A binder for this site on a replication initiation protein from Gammaproteobacteria must cover hydrophobic helical surfaces while accommodating the charged side chains and loop backbone around them. All structures described here were predicted, and every binding outcome was computed from those models rather than measured.

Target sequence: MSELVVFKANELAISRYDLTEHETKLILCCVALLNPTIENPTRKERTVSFTYNQYAQMMNISRENAYGVLAKATRELMTRTVEIRNTLVKGFEIFQWTNYAKFSSEKLELVFSEEILPYLFPVKKIHKI

Starting minibinder, 63 residues: MKKETAKEFSKIADKLTKEFKKALRRASEAAKNGEDTEDVYEEFQAIQDRFAKSFRRFLKENQ

A model of the two together, with the target as the first chain:
């Protein structure tokens, strides 16, 4: 089991824009709901959900305000890009934190992009030479 | 639902959120300057782990 040659040096997911406090808390809460042990997670395994009441408790805000605050944070987060600079070749990649949200009568379902997952969890040990 | 657990989580979450935002900003500046970012990546992992531990405890106690 091990290893192989992959570019890893000096790569980092960088948000090009400052995230708001609510966007950041939303990300951290959602990341905590993912299962970090799953390799190549499917869309379902990249999906997190919680009710508006849970969100109110998580953020310590009133239940009356939870939907509006969550919807604003979610919409803003979906506009935020992450850029990866590879120092070994000129160029960069751009992708989103999340790329799908569904607001139903009682809950939000949110999907992390495929591209962000390797940067959220520990990667395999990588050896060059 | 235990309100005290929610307040405890909210306090820790606010602290770690601020630390996470600072780490993201430092990583962005380091990447713009072509600097090594390995230490910042380790900091991201540590913050996420601490946040997740507190959040999972909150969820367990409020189910």
């Amino acid at each position: 089991m091990s290893e192989l040659v992959v570019f890893k040096a000096n790569e980092l997911a960088i948000s090009r824009y400052d995230l708001t406090e609510h966007e950041t808390k939303l990300i951290l809460c959602c990341v905590a709901l993912l299962n970090p042990t799953i390799e190549n997670p499917t869309r379902k395994e990249r999906t997190v959900s919680f009710t508006y009441n849970q969100y109110a408790q998580m953020m310590n805000i009133s239940r009356e305000n939870a939907y509006g605050v969550l919807a604003k944070a979610t919409r803003e987060l979906m506009t935020r890009t992450v850029e990866i600079r590879n120092t070994l070749v000129k160029g960069f990649e751009i992708f989103q934190w999340t790329n799908y949200a569904k607001f139903s009568s009682e809950k939000l379902e949110l999907v992390f992009s495929e591209e962000i997952l390797p940067y959220l969890f520990p990667v395999k040990k990588i050896h060059k030479i | 639902m235990k309100k005290e657990t929610a307040k405890e989580f909210s306090k820790i979450a606010d602290k770690l959120t601020k630390e996470f935002k600072k780490a993201l900003r430092r990583a962005s500046e380091a990447a713009k300057n072509g600097e090594d970012t390995e230490d910042v990546y380790e900091e991201f992992q540590a913050i996420q782990d601490r946040f997740a531990k507190s959040f999972r405890r909150f969820l367990k106690e409020n189910q």

The starting binder met the target with two helices. The first ran past target Ile14, Asp18, Thr24 and Lys25, and the second lay against target Leu28, Cys29, Ala32 and Met58. Each variant was made from the current lead, initially this design, and compared with it. Replacements always refer to binder residues.

Ala31→Phe/Phe58→Tyr was predicted to destabilize the complex. Phe31 lay against target Ile14, as alanine had, while Tyr58 kept contact with target Met58 and formed a hydrogen bond to Gln57. These contacts did not explain the loss, and the pair was dropped.

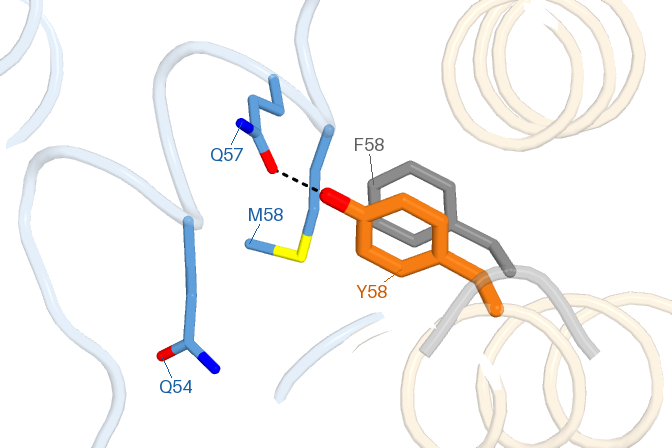
Phe58→Tyr beside target Gln54, Gln57 and Met58, with the old side chain gray, the new one orange and target residues blue. The close-ups each come from a single predicted structure, whose polar contacts are dashed; a bond that most other predictions lack is treated as absent in the text.

Ala6→Gly/Ser28→Thr was predicted to be harmless, leaving the current lead in place. Gly6 only grazed target Gln57 and Met58. Threonine, which retains the hydroxyl of serine and adds a methyl group, met the same target residue, Ile14.

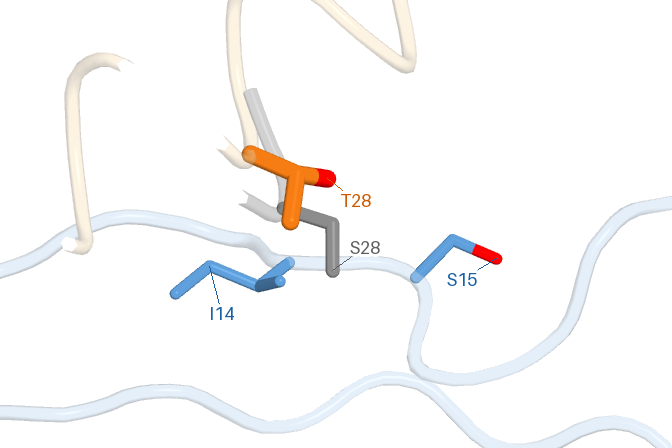
Ser28→Thr with target Ile14 and Ser15.

Predicted stability was about the same with Lys18→Phe/Phe20→Leu, which was not adopted. Position 18 lost its faint contact with target Glu21, and the smaller Leu20 held target Leu28 but no longer reached Thr24. The binder shifted, bringing its Leu24 against target Arg16 and Tyr17, which may have compensated.

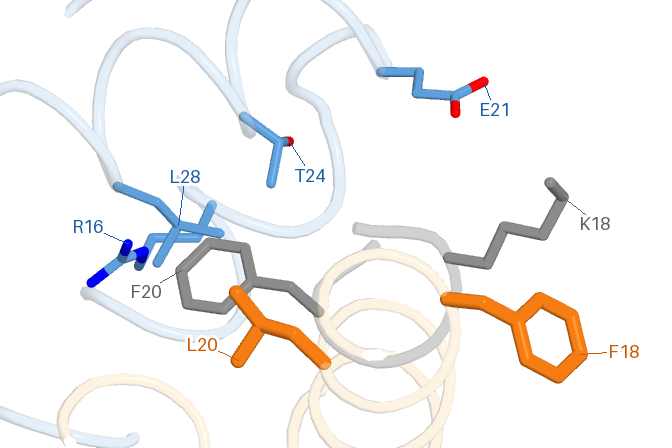
Phe20→Leu and Lys18→Phe near target Arg16, Glu21, Thr24 and Leu28.

Thr17→Lys/Phe20→Ala/Ala31→Tyr was predicted to be harmful. Lys17 kept target Glu21 but lost Thr24 and Lys25, and neither Ala20 nor Tyr31 made a lasting contact. The binder moved, breaking the salt bridge from its Asp14 to target Lys25. Alanine was probably too small to cover the surface under Phe20, although its effect was not isolated.

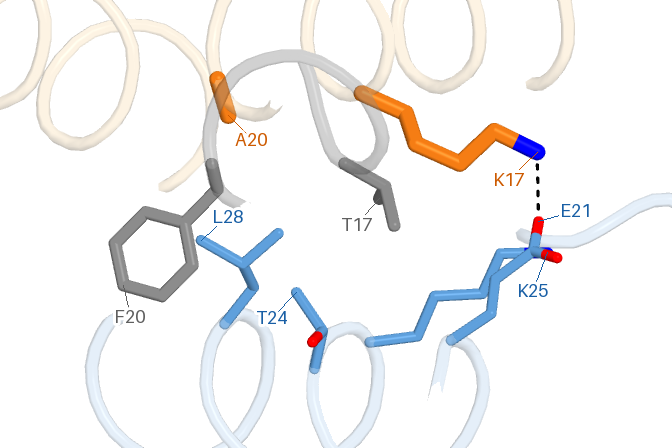
Thr17→Lys and Phe20→Ala with target Glu21, Thr24, Lys25 and Leu28.

The variant Ser10→Gly/Lys21→Ile/Glu35→Asp was predicted to be neutral and was set aside. Isoleucine could not reproduce the hydrogen bond from Lys21 to the backbone of target Leu19, but it rested against target Glu21 and Thr24. Added packing, including binder Leu24 against target Tyr17, may have offset the lost bond. Positions 10 and 35 remained marginal to the interface.

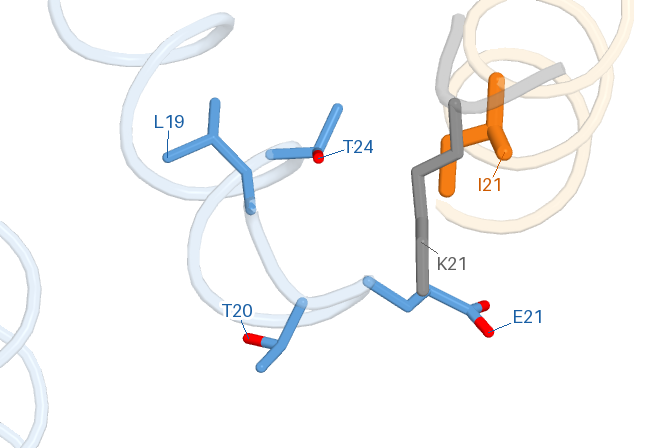
Lys21→Ile among target Leu19, Thr20, Glu21 and Thr24.

Gln48→Arg/Phe58→Gln was predicted to stabilize the complex and became the current lead. Arg48 preserved the hydrogen bond to the backbone of target Leu120 and added packing against Val31 and Phe121. Arginine plausibly suited this spot because its long side chain can lie along nonpolar groups while its tip donates hydrogen bonds. Gln58 kept target Met58 but gave up Gln57, and binder Ser10 and Leu59 gained contacts with target Met59 and Met58, respectively. Neither replacement could be credited alone.

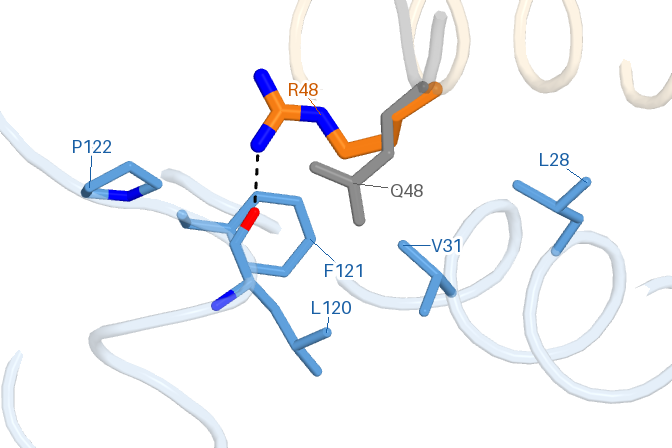
Gln48→Arg with target Leu28, Val31, Leu120, Phe121 and Pro122.

Thr17→Gln/Phe20→Arg/Ala27→Trp was predicted to destabilize the complex severely. The binder could not be placed reliably, so no new contacts could be read. Thr17 and Phe20 had together covered target Glu21, Thr24, Lys25 and Leu28, and putting a charge against that leucine was one possible cause.

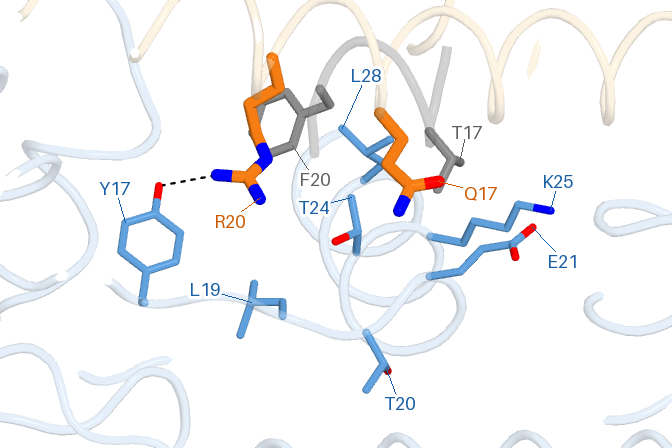
Thr17→Gln and Phe20→Arg near target Glu21, Thr24, Lys25 and Leu28.

Ala27→Glu/Arg56→Met was predicted to be harmless but offered no gain, and it was not kept. Glu27 brushed target Leu12 and Ile14. Met56 lost the hydrogen bond that arginine had made to the backbone of target Ala32, suggesting that this bond was dispensable.

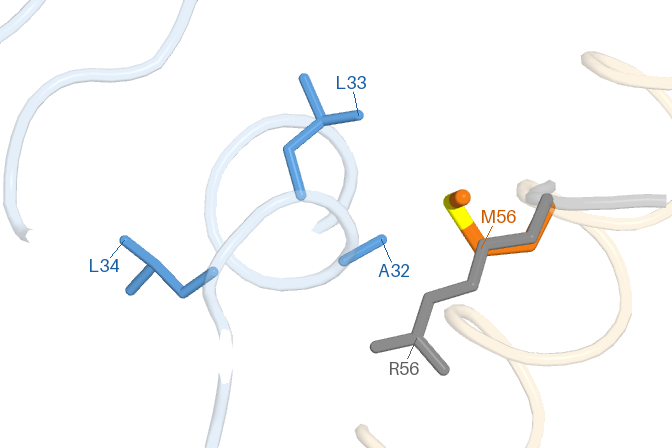
Arg56→Met beside target Ala32, Leu33 and Leu34.

For Phe51→His/Arg56→Ile, the predicted effect was very harmful. Modelling gave no dependable arrangement of the complex. Phe51 had rested on target Leu28 and Cys29, a nonpolar patch likely to suit the smaller, more polar histidine poorly. The earlier tolerance of Met56 pointed toward position 51, although a β-branched isoleucine at 56 could also have disturbed the helix.

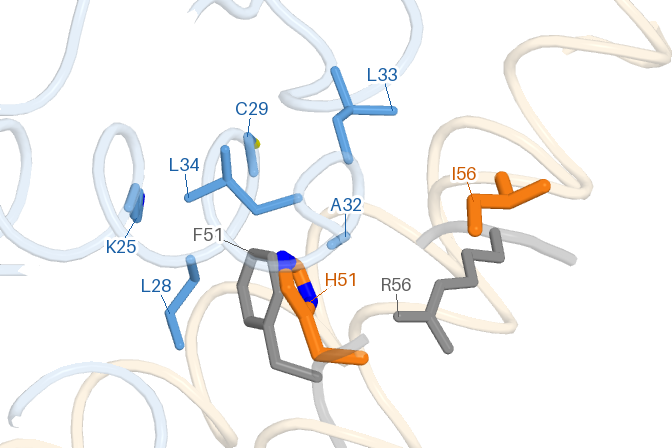
Phe51→His and Arg56→Ile with target Leu28, Cys29, Ala32 and Leu33.

Lys21→Arg/Ala27→Leu/Thr37→Ile was predicted to be helpful, and all three replacements were carried forward. Arg21 retained the hydrogen bond to the backbone of target Leu19 and extended its packing from Thr20 to Glu21 and Thr24. Leu27 only skimmed target Ala13 and Ile37 had no persistent partner, but binder Leu24 now met target Trp97. The broader reach of arginine and this new hydrophobic contact may both have contributed.

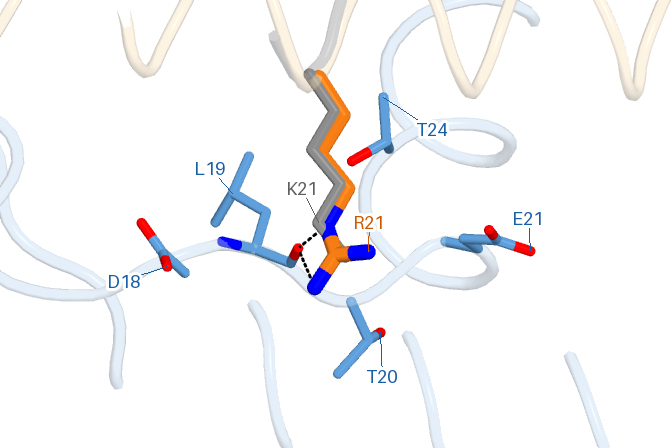
Lys21→Arg among target Asp18, Leu19, Thr20, Glu21 and Thr24.

A large destabilization was predicted for Ala13→Lys/Gln58→Lys. In the current lead, Ala13 sat against target Met59 and Gln58 against target Met58, whereas the variant had no trustworthy binding geometry. Long, charged side chains probably fitted poorly against these methionines, though the two effects could not be separated.

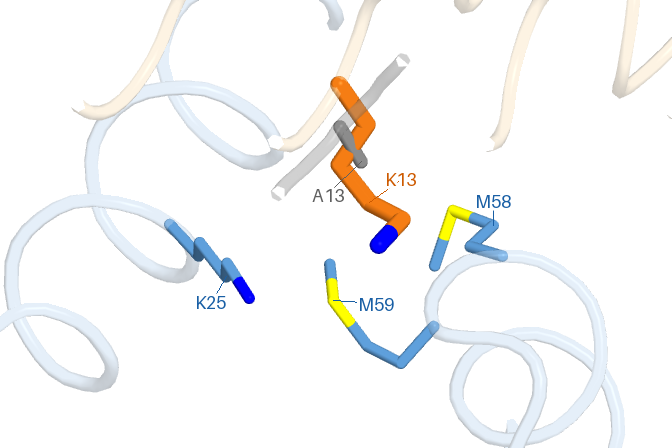
Ala13→Lys near target Lys25, Met58 and Met59.

Tyr41→His/Leu59→Met/Asn62→Asp was predicted to be strongly harmful. Tyr41 had hydrogen-bonded to the backbone of target Tyr119 and leaned on Pro122. Histidine did neither, perhaps because it is shorter. Met59 added contact with target Gln54 and Asp62 stayed peripheral, while binder Leu24 parted from target Trp97. Loss of the tyrosine contacts was a plausible explanation, but it was not tested alone.

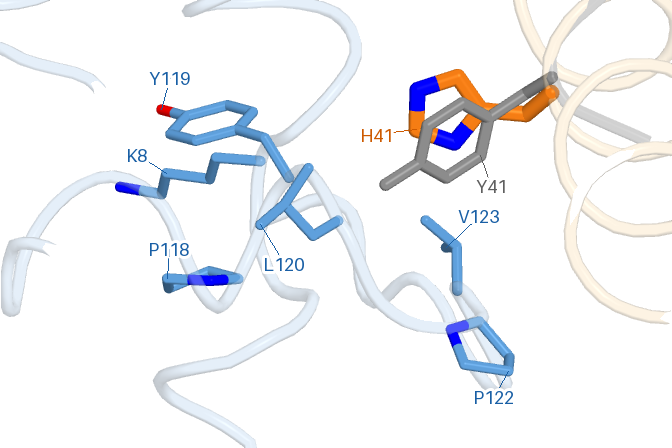
Tyr41→His with target Pro118, Tyr119, Leu120 and Pro122.

The pair Ala6→Ser/Gln45→His was predicted to stabilize the complex and entered the current lead. Where alanine had made only glancing contacts, Ser6 formed a hydrogen bond to the backbone of target Gln57. His45 spread across target Leu120, Phe121 and Pro122, of which glutamine had reached only the proline, so a flat ring may have matched this loop better. Binder Arg48 also gained target Leu28, while binder Tyr41 lost its packing against target Pro122. The benefit belonged to the pair as a whole.

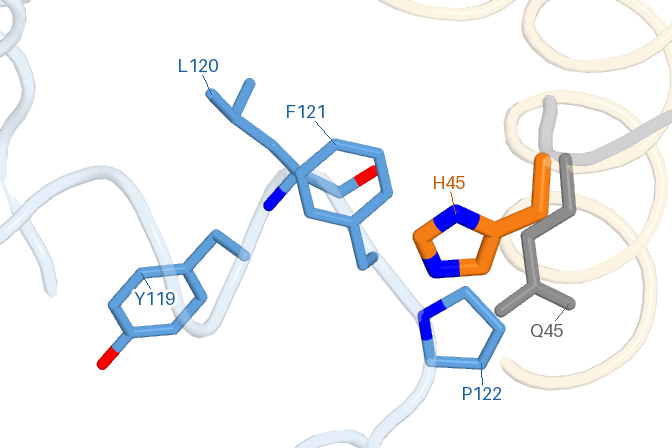
Gln45→His beside target Tyr119, Leu120, Phe121 and Pro122.

Leu24→Gln/Phe55→Leu was predicted to destabilize the complex greatly. The polar Gln24 lost target Trp97, and Leu55 kept target Cys29, Ala32 and Met58 but fell short of Leu33. Binder Phe9 and Ser10 also came away from target Met59. Both replacements reduced hydrophobic coverage, which probably accounted for the decline.

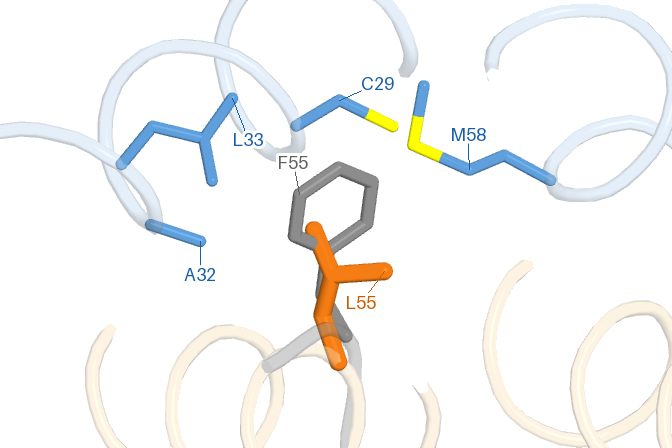
Phe55→Leu with target Cys29, Ala32, Leu33 and Met58.

No appreciable change was predicted for Ser28→Asn/Gly34→Glu, and the current lead stood. Asn28 made a hydrogen bond to the backbone of target Ser15, as serine had, and loop position 34 stayed clear of the target. The contact between binder Leu24 and target Trp97 disappeared without evident cost, so it did not appear essential in itself.

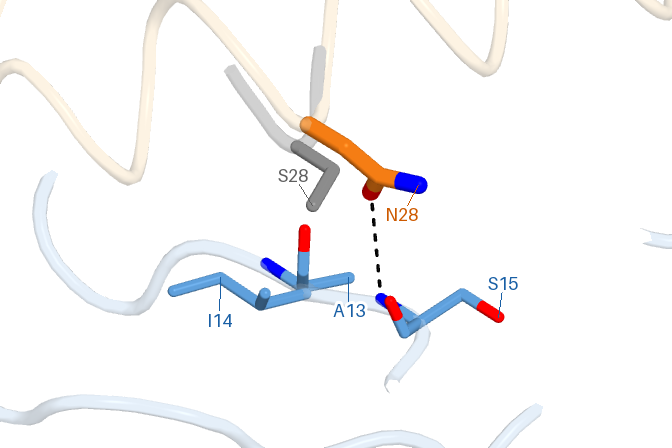
Ser28→Asn near target Ala13, Ile14 and Ser15.

Leu27→Trp/Phe51→Gln was predicted to be very harmful. Trp27 gained packing against target Leu12 and Tyr119, but Gln51 kept only target Leu28 and lost Cys29. Binder Arg48 also withdrew from target Leu28, and binder Phe9 from target Met59. Together with the histidine variant, this suggested that position 51 needed a large nonpolar side chain and that added contacts elsewhere were no substitute.

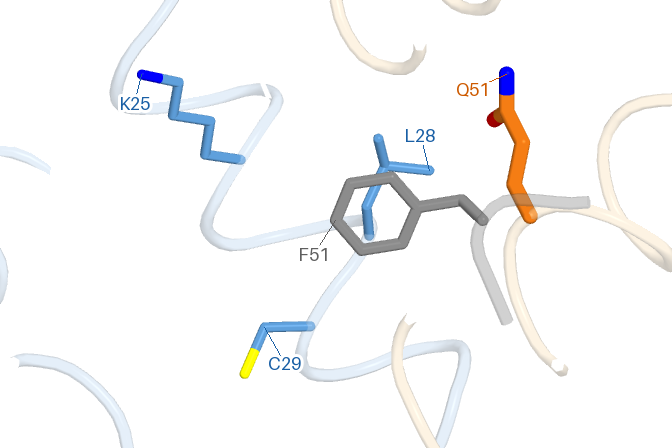
Phe51→Gln with target Lys25, Leu28 and Cys29.

Ser28→Asn/Asn62→Met was predicted to be neutral and was not retained. Asn28 again bonded to the backbone of target Ser15, this time also touching Ile14. Met62 turned a faint contact into packing against target Gln54, Gln57 and Met58. The contacts did not reveal why this extra coverage brought no benefit.

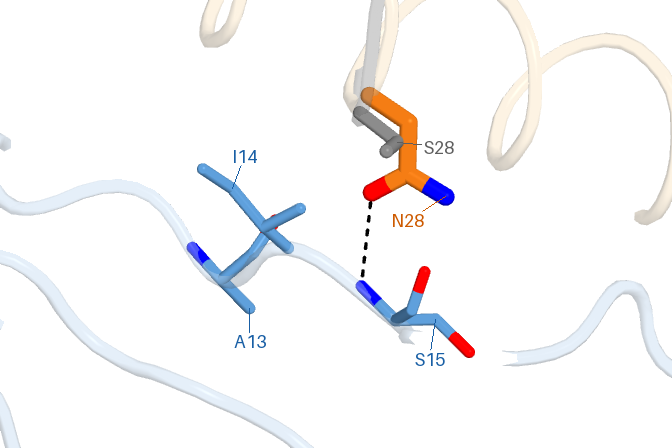
Ser28→Asn alongside target Ala13, Ile14 and Ser15.

With Glu19→Gln/Leu24→Gln/Gln58→Tyr, the complex was predicted to be strongly destabilized. Position 19 remained off the interface and Tyr58 kept target Met58, but Gln24 exchanged target Trp97 for a slight touch on Tyr17. Binder Phe9 lost target Met59, and binder Ser28 lost its bond to target Ser15. Both variants containing Gln24 thus fared badly. Because losing the tryptophan contact had been tolerated with leucine still present, polarity at this position may have disrupted packing more widely.

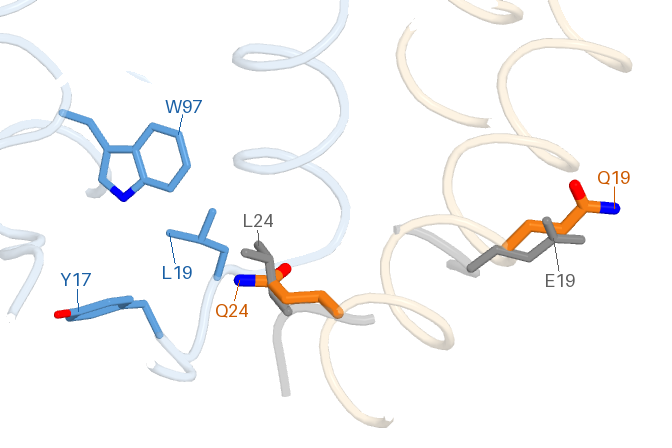
Leu24→Gln and Glu19→Gln with target Tyr17, Leu19 and Trp97.

The best design overall carried Ala6→Ser/Lys21→Arg/Ala27→Leu/Thr37→Ile/Gln45→His/Gln48→Arg/Phe58→Gln. It was predicted to form a far more stable complex than the starting binder, and its interface was modelled with confidence.

Final sequence: MKKETSKEFSKIADKLTKEFRKALRRLSEAAKNGEDIEDVYEEFHAIRDRFAKSFRRQLKENQ

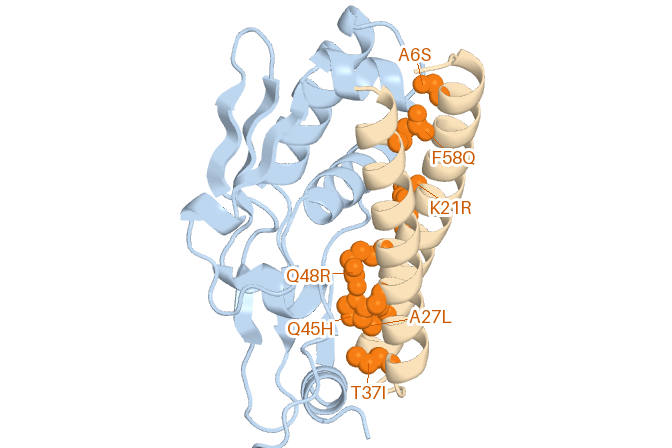
The whole final complex, with the target pale blue, the binder pale orange and the side chains that differ from the start as orange spheres.

Since every variant combined replacements, preferences at individual positions remained inferences. The predictions favored a hydrophobic center, with binder Phe51 on target Leu28 and Cys29, and binder Phe55 across target Cys29, Ala32, Leu33 and Met58. On the binder's first helix, they favored leucine at 24, phenylalanine or leucine at 20, and retention of the small Ala13 and Thr17.

Around this center, the predictions favored side chains able to hydrogen-bond to the target backbone: binder Ser6 to target Gln57, Arg21 to Leu19, serine or asparagine at 28 to Ser15, Tyr41 to Tyr119, and Arg48 to Leu120. Both arginines also supplied packing, and binder His45 covered the target loop from Leu120 to Pro122. In the final model, salt bridges joined binder Asp14 to target Lys25, and binder Arg21 and Arg25 to target Asp18.

The predictions disfavored variants with polar or charged residues at binder positions 20, 24 or 51, lysines facing the target methionines, or smaller side chains at 41 and 55. Extra contacts from positions 27 and 62 were not enough to improve a design. The favored binder kept its nonpolar center intact and added packing and backbone hydrogen bonds around it.